Designing an antibody Fv against a HypC-family chaperone

A surface that mixes exposed hydrophobic side chains with charges of both signs sets a binder two tasks: it must cover the nonpolar patches, and it must find partners for the polar groups it shields from water. The target, a bacterial hydrogenase formation chaperone of the HypC/HybG/HupF family, posed this problem across a helical face and the adjoining strands and loops.

Target sequence: MCLAIPAKVISVEGKLATVELAGTRAQARLDALGEEVRAGDWLLIHTGFAIRRLDPQDAQETLKLFDELFSSLEREDAG

Starting Fv: VH: QVQLQQWGAGLLKPSETLSLTCGVYGESRGLYRYSWVRQPPGKRLEWIGEISRSGSTLYHPSLKSRVTISLDMSKNQFSLNLTSVTAADTAVYFCARGGWFVTFGFDPWGQGTLVTVSS VL: DIQMTQSPSFVSASVGDRVTITCRASQGIGYSLAWYQQKPGKAPKLVIYAASNLQSGVPSRFSGSGSGTEFTLTISSLQPEDFATYYCQHELDGYSFGQGTKLEIK

Modelled complex:
């Protein structure tokens, strides 16, 4: 499954963001976004690129859906 | 509902190792992170570190050299070891559960264990 | 390192009052903020997560707002069980707690 993964912006320097992605630090390129990104924003990351900034109003629901998806996949594997 | 219960020795002498264990009870099979947090008497809460279900750890920089957090998947337990304790490590120690994505706060918390370091 | 500063440090209030507690972060943290209630001798209880989301089982008189560097917790009509110490906490990079706001009966 090719899934865009939520990542939290830790810091921004030019067109490059340092993000926390599933418990690890990673770099994400901001070149495809037309909007400013700040620390604490949530981005959807695909292949090292930010493809969308999550709307603050909907961010929690998006994160809950991903959390449930990963939890569901773990339960299916375990039994 | 998910519950955390913790245990371990509460009275230590300087230079000893603090060792606490937290058991996770209930429906807690999701992708959670488990933390230890302490509160010195009359002071603010201080985060110590966390462990994910994959075994990945992250520790507060000021404690990193003395802290080990471990996970026992077969018993659904995680533990805290803090070496070379001093009076400054006297605090109530709590275990707490956080979500996989760091945005859900800590819920639930263990009941707390008072740890006193005396000489 | 992100410092969290609460104000006021102490509130004296009566049952039925509206109480507002403020938390300020030393840098922008988006919505990565939680509020906790702690009574003496007890573990903290999560009240608000992600700045404004009410935790399940928490009365609706509690609300949170803010983003970036400035955040508030509001209790719309104070009840006897609300007298406690309240802490804010960021979740941006690691975790840090505010120094607390003690809410006491007038």
């Amino acid at each position: 499954m090719c899934l865009a993964i939520p990542a939290k912006v830790i810091s921004v320097e030019g067109k490059l963001a340092t993000v926390e992605l599933a418990g690890t630090r990673a770099q994400a390129r901001l070149d495809a976004l037309g909007e400013e990104v700040r620390a604490g924003d949530w981005l959807l990351i695909h292949t090292g690129f930010a493809i969308r900034r999550l709307d603050p109003q909907d961010a929690q629901e998006t994160l809950k859906l991903f959390d449930e998806l990963f939890s569901s996949l773990e339960r299916e594997d375990a039994g | 509902q998910v519950q955390l219960q913790q245990w371990g020795a509460g009275l230590l002498k300087p230079s000893e190792t603090l060792s606490l264990t937290c058991g996770v009870y209930g429906e807690s099979r999701g992708l959670y992170r488990y933390s230890w947090v302490r509160q010195p008497p009359g002071k603010r809460l201080e985060w110590i570190g966390e462990i994910s279900r994959s075994g990945s750890t992250l520790y507060h920089p000021s404690l990193k050299s003395r802290v080990t957090i471990s996970l026992d998947m077969s018993k659904n337990q995680f533990s805290l070891n803090l070496t070379s304790v001093t009076a400054a490590d006297t605090a109530v120690y709590f275990c707490a559960r956080g979500g996989w994505f760091v945005t859900f706060g800590f819920d639930p918390w263990g009941q707390g264990t008072l740890v006193t370091v005396s000489s | 390192d992100i410092q969290m500063t609460q104000s006021p440090s102490f509130v004296s209030a009566s049952v039925g009052d509206r109480v507002t507690i403020t938390c300020r972060a030393s840098q922008g943290i988006g919505y990565s903020l939680a509020w906790y209630q702690q009574k003496p001798g007890k573990a903290p209880k999560l009240v608000i997560y992600a700045a404004s989301n009410l935790q399940s089982g928490v009365p609706s008189r509690f609300s949170g707002s803010g983003s970036g560097t400035e955040f508030t917790l509001t209790i719309s009509s104070l009840q006897p069980e609300d007298f406690a110490t309240y802490y804010c906490q960021h979740e941006l990079d690691g975790y840090s707690f505010g120094q607390g706001t003690k809410l006491e009966i007038k």

None of these antibodies was made or assayed, and all structures and outcomes were computed. Numbering is sequential along each chain, and residues not assigned to an antibody chain belong to the target.

1. The first candidate combined heavy-chain F104N with light-chain S32T+E91D+L92D. Heavy-chain F104 had rested on L63. Light-chain S32 had grazed K8 and G40, while light-chain E91 and L92 had made backbone hydrogen bonds to K8, the leucine also touching A39. Predicted binding was far worse than that of the starting design, and no reliable pose emerged. Trading two hydrophobic side chains for polar ones may have been costly, although no swap was isolated.

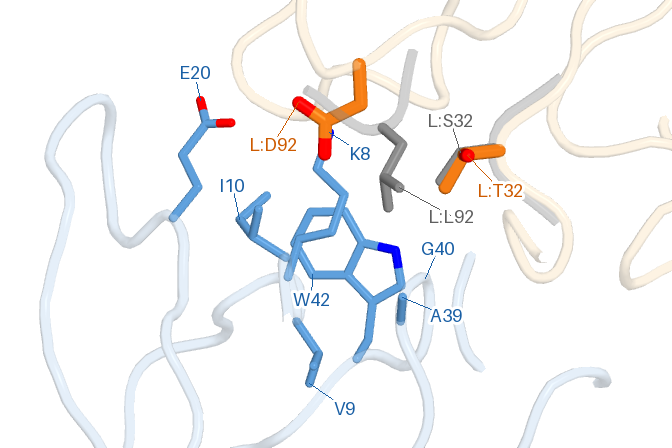
Light-chain L92D and S32T are overlaid on the earlier pose near K8, A39 and G40, with old side chains gray, new ones orange and target residues blue. Dashes in these pictures mark polar contacts in a single prediction; the discussion ignores those that don't recur across predictions.

2. Heavy-chain T103P replaced a CDR-H3 threonine that had no steady target contact. The target was expected to be bound less well than by the running best. The complex could not be modelled with confidence; proline, which restricts the backbone and removes an amide hydrogen, may have distorted the loop.

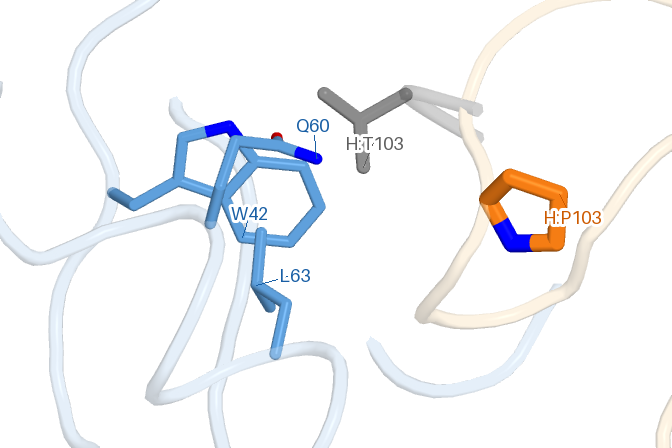
Heavy-chain T103P is overlaid on the earlier pose near W42, Q60 and L63.

3. Heavy-chain G99K+W100L+F101L+F104L rewrote much of CDR-H3. The glycine had lacked a steady contact, the tryptophan had touched A22 and F70, the first phenylalanine had spanned P6, L63, F66, D67 and F70, and the second had met L63. Together, the swaps improved predicted affinity, and this candidate became the running best. Heavy-chain K99 formed a salt bridge with D67. Of the heavy-chain leucines, L100 lay against G23, L101 covered A22, F66, D67 and F70, and L104 had no steady partner. Heavy-chain R29 also reached E74. The new charge pair plausibly outweighed the lost aromatic surface, but the credit could not be divided.

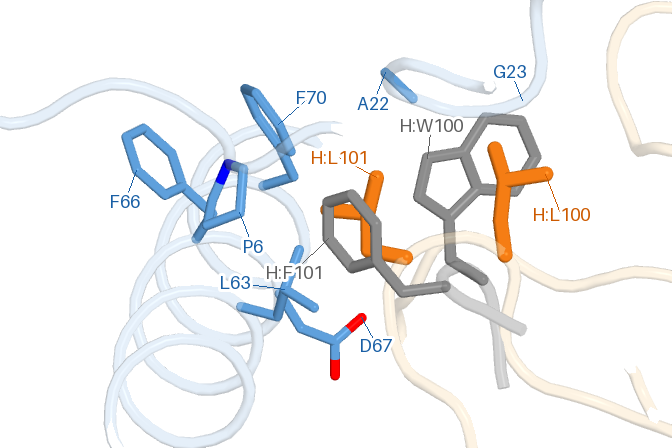
Heavy-chain F101L and W100L are shown with A22, G23, F66, D67 and F70.

4. Light-chain Q55H+E91Y changed a glutamine without steady contact and the glutamate that had a backbone hydrogen bond to K8. Modelled affinity rose, and both swaps were carried forward. The tyrosine kept that bond, while the histidine found no partner. Elsewhere, heavy-chain G30 gained a backbone hydrogen bond to S71, light-chain N53 bonded to Q57, and heavy-chain R29 left E74. Contacts at the swapped positions did not explain the gain.

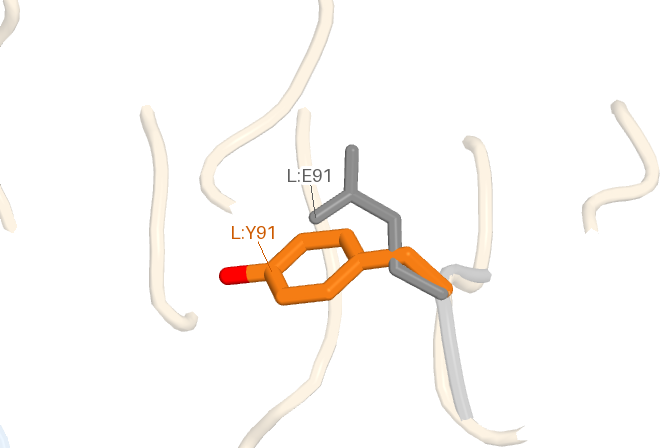
Light-chain E91Y is shown with no target residue close enough to draw.

5. Heavy-chain L101I came with light-chain D93G. The leucine had covered A22, F66, D67 and F70; the aspartate had touched I10 and formed a salt bridge with R25. Computed binding was far worse than that of the running best, with no dependable pose. Loss of the charge pair, a poor fit of the β-branched isoleucine, or both could have been responsible.

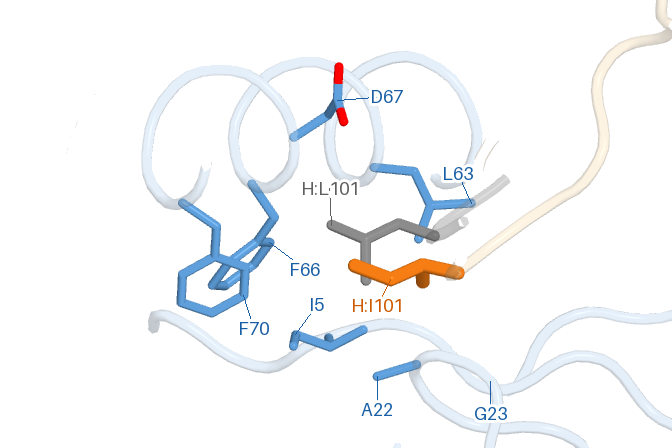
Heavy-chain L101I is overlaid on the earlier pose among A22, F66, D67 and F70.

6. Heavy-chain R33E reversed the charge of the CDR-H1 residue paired with E20. The target was predicted to be bound far more weakly than by the running best, and the antibody could not be placed reliably. A salt bridge had probably given way to repulsion between two carboxylates.

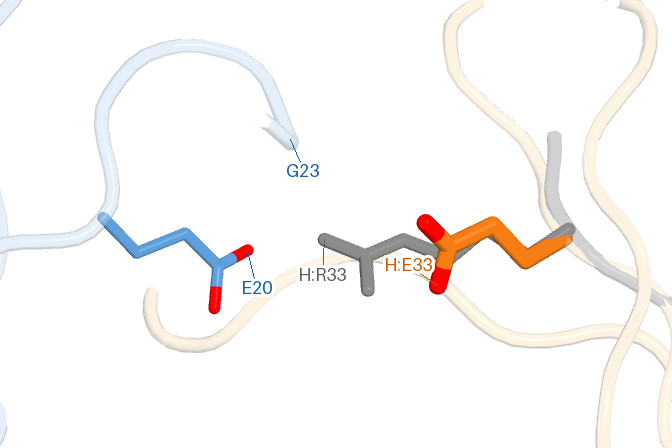
Heavy-chain R33E is overlaid on the earlier pose beside E20 and G23.

7. Heavy-chain R53K altered the CDR-H2 arginine that formed a salt bridge with E74. The swap left predicted affinity about the same and was not kept. The lysine made no steady contact, and the bonds from heavy-chain G30 to S71 and light-chain N53 to Q57 disappeared. However, heavy-chain R29 settled against E74 and hydrogen-bonded to its backbone, perhaps compensating.

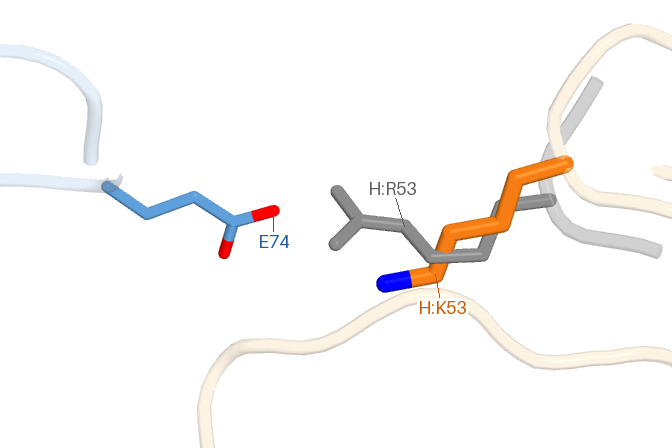
Heavy-chain R53K is shown with E74.

8. Heavy-chain K99H and light-chain D93I replaced the salt-bridge partners of D67 and R25, respectively; the aspartate had also touched I10. Modelled affinity fell sharply, and no trustworthy pose was obtained. Histidine is mostly uncharged at neutral pH and isoleucine is nonpolar, so both charge pairs were probably lost.

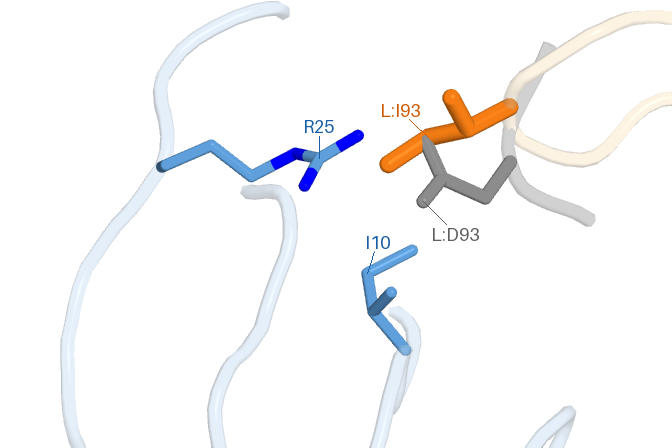
Light-chain D93I is overlaid on the earlier pose beside I10 and R25.

9. Heavy-chain L101Y and light-chain S52N changed the leucine lying on A22, F66, D67 and F70 and a serine that brushed Q57. Predicted binding was worse than that of the running best. The tyrosine retained only A22 and F70, and the asparagine had no steady partner. Heavy-chain R53 also lost E74, and light-chain N53 lost Q57. Since phenylalanine had once made broad contact at the tyrosine's position, the added hydroxyl may have suited the patch poorly, though the second swap could have contributed.

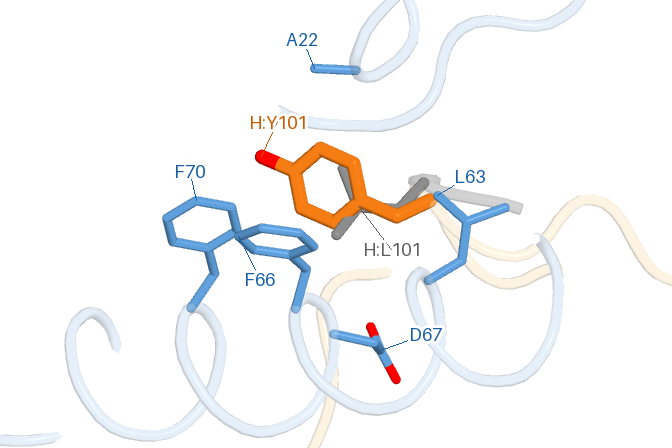
Heavy-chain L101Y is shown with A22, L63, F66, D67 and F70.

10. Light-chain Y31I replaced the CDR-L1 ring resting on P56. The target was expected to be bound better than by the running best, and the swap was adopted. Isoleucine still met P56. New backbone hydrogen bonds joined light-chain A50 to Q57 and heavy-chain G30 to E74 (in place of S71), and heavy-chain R29 returned to E74. Meanwhile, heavy-chain R53 lost its salt bridge and heavy-chain L101 left D67. The smaller side chain may have let the Fv settle differently along the helical face.

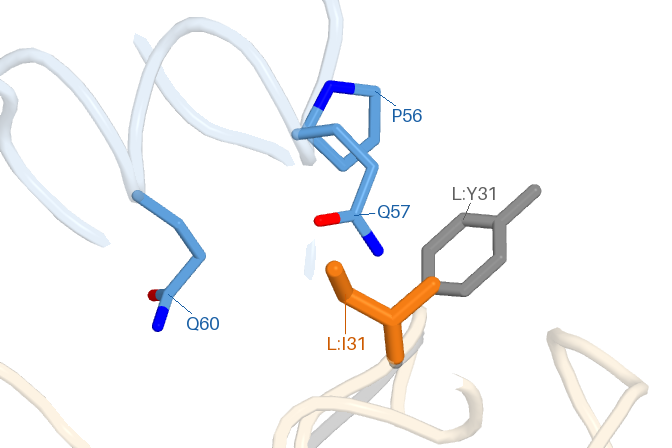
Light-chain Y31I is shown with P56, Q57 and Q60.

11. Heavy-chain G98S and light-chain I31S changed a glycine without steady contact and the isoleucine on P56. The pair roughly conserved predicted affinity and was not carried forward. The heavy-chain serine found no partner, and the light-chain serine only skimmed P56. Light-chain A50 lost Q57 and Q60, and heavy-chain R29 lost E74. This tolerance suggested that the preceding gain owed more to removing tyrosine than to installing isoleucine.

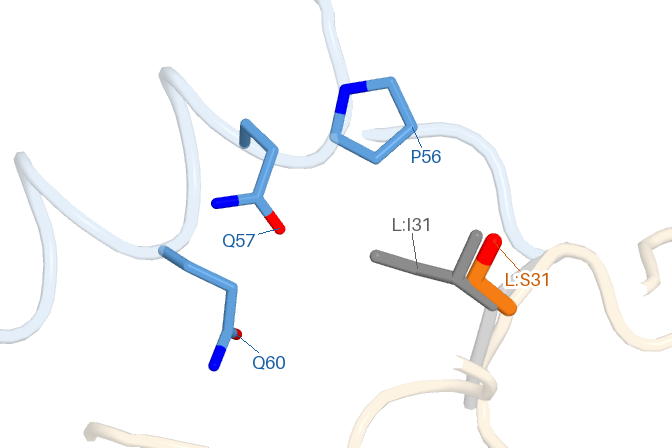
Light-chain I31S is shown with P56, Q57 and Q60.

12. Heavy-chain T103N accompanied light-chain L92S. The threonine by then hydrogen-bonded to Q60, and the leucine lay against K8 and A39, with a backbone bond to K8. Modelled affinity declined. The asparagine made a backbone hydrogen bond to Q60, while the serine kept the bond to K8 but lost the packing. That missing nonpolar contact was a plausible cause, though it was not tested alone.

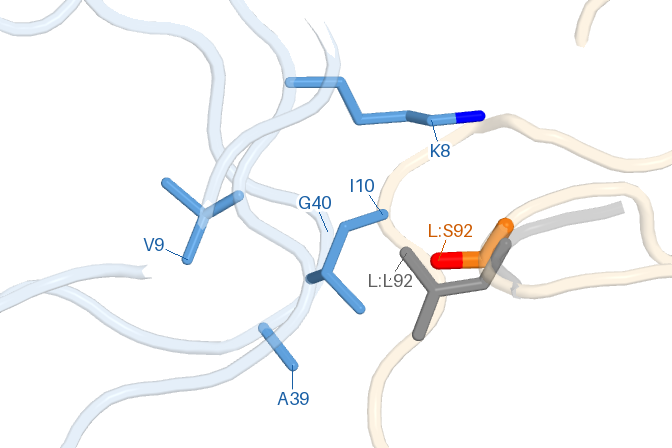
Light-chain L92S is shown with K8, I10, A39 and G40.

13. Heavy-chain L31K was combined with light-chain G30S+Y49R+Y91V. The leucine had rested on F70. Among the light-chain residues, G30 had grazed A39 and G40, the framework residue Y49 had lain against K64 and hydrogen-bonded to it, and Y91 had made a backbone bond to K8. Predicted binding was far worse than that of the running best, and the pose was uncertain. Positive charges beside nonpolar F70 and cationic K64 were likely liabilities among the four swaps.

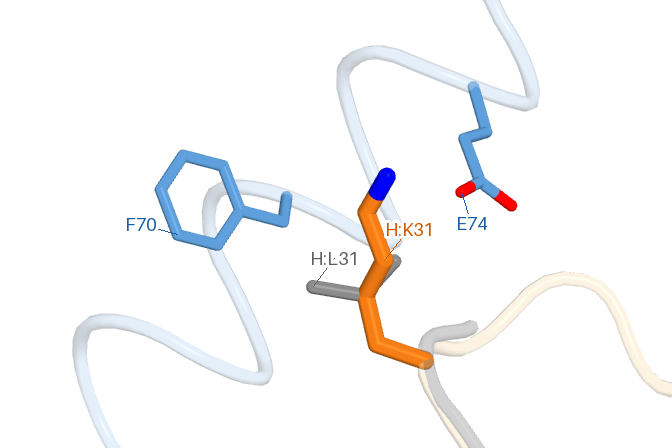
Heavy-chain L31K is overlaid on the earlier pose near F70 and E74.

14. Heavy-chain L31V and light-chain Y49K changed the same partners of F70 and K64. The target was predicted to be bound far less well than by the running best, with no reliable pose. Valine may have been too short to cover F70, and lysine may have been repelled by K64; the two effects could not be separated.

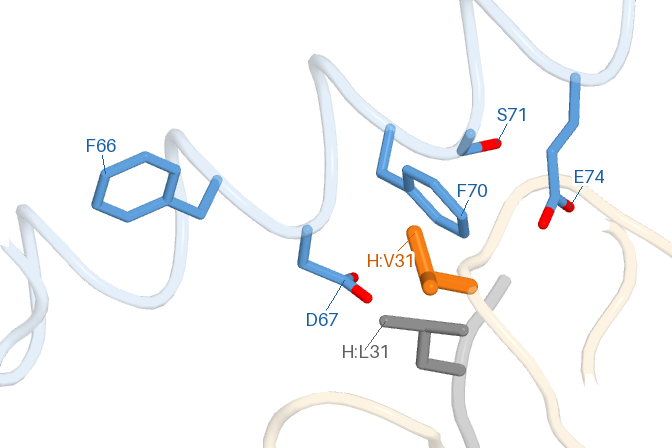
Heavy-chain L31V is shown with F66, F70, S71 and E74.

15. Heavy-chain G30P replaced the CDR-H1 glycine that had a backbone hydrogen bond to E74. The swap severely compromised computed affinity. Proline made no steady contact and the pose shifted, separating light-chain A50 from Q57 and Q60 and breaking a bond from light-chain S52 to Q57. The loop probably depended on glycine's flexibility or its free amide hydrogen.

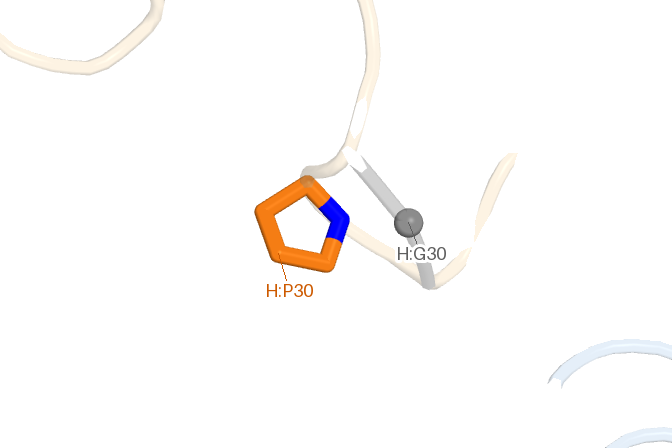
Heavy-chain G30P is shown with the old binder overlaid on the new pose and no target residue close enough to draw.

16. Light-chain Y91H+L92F changed both CDR-L3 residues with backbone bonds to K8, the leucine also lying against K8 and A39. Modelled affinity dropped steeply. Both bonds nevertheless persisted, the phenylalanine additionally reached I10 and G40, and heavy-chain L101 regained D67, while light-chain D93 lost I10. The ring may have crowded its neighbour, or the histidine may have been at fault, but the contacts did not explain so large a loss.

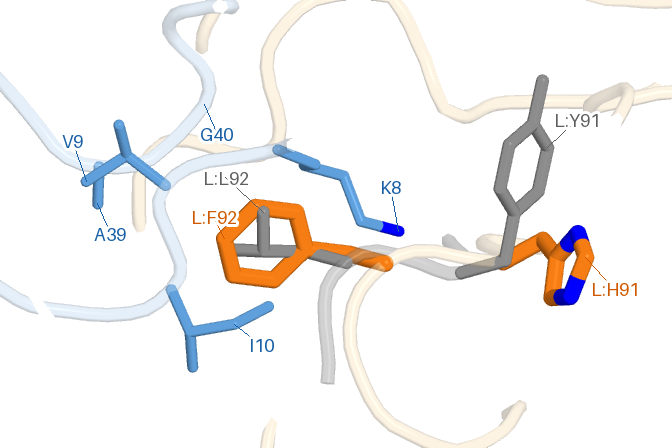
Light-chain L92F and Y91H are shown with K8, I10, A39 and G40.

The best design overall was candidate 10, carrying heavy-chain G99K+W100L+F101L+F104L and light-chain Y31I+Q55H+E91Y. Its predicted binding was far better than that of the start, and its interface was modelled with moderate confidence.

Final Fv: VH: QVQLQQWGAGLLKPSETLSLTCGVYGESRGLYRYSWVRQPPGKRLEWIGEISRSGSTLYHPSLKSRVTISLDMSKNQFSLNLTSVTAADTAVYFCARGKLLVTLGFDPWGQGTLVTVSS VL: DIQMTQSPSFVSASVGDRVTITCRASQGIGISLAWYQQKPGKAPKLVIYAASNLHSGVPSRFSGSGSGTEFTLTISSLQPEDFATYYCQHYLDGYSFGQGTKLEIK

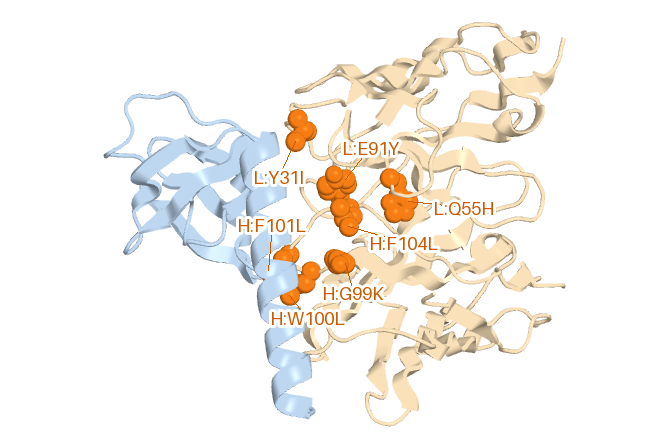
The final complex is shown with the target pale blue, the binder pale orange and the side chains that differ from the start as orange spheres.

The predictions favored moderately sized hydrophobic side chains flanked by complementary charges. Heavy-chain L31, L100, L101 and V102 covered the surface around A22, L63, F66 and F70. Heavy-chain R33 and K99 paired with E20 and D67, and light-chain D93 with R25, although only the arginine was tested alone. The pairing of heavy-chain R53 with E74 appeared dispensable. Around this core, the models favored glycine at heavy-chain position 30, tyrosine at light-chain 49 against K64, leucine at light-chain 92 against K8 and A39, and something smaller than tyrosine at light-chain 31. They disfavored an acid facing E20 and proline at heavy-chain 30 or 103. On the weaker evidence of combined swaps, they also argued against removing the acid opposite R25, placing tyrosine at heavy-chain 101, and setting positive charges beside K64 or F70.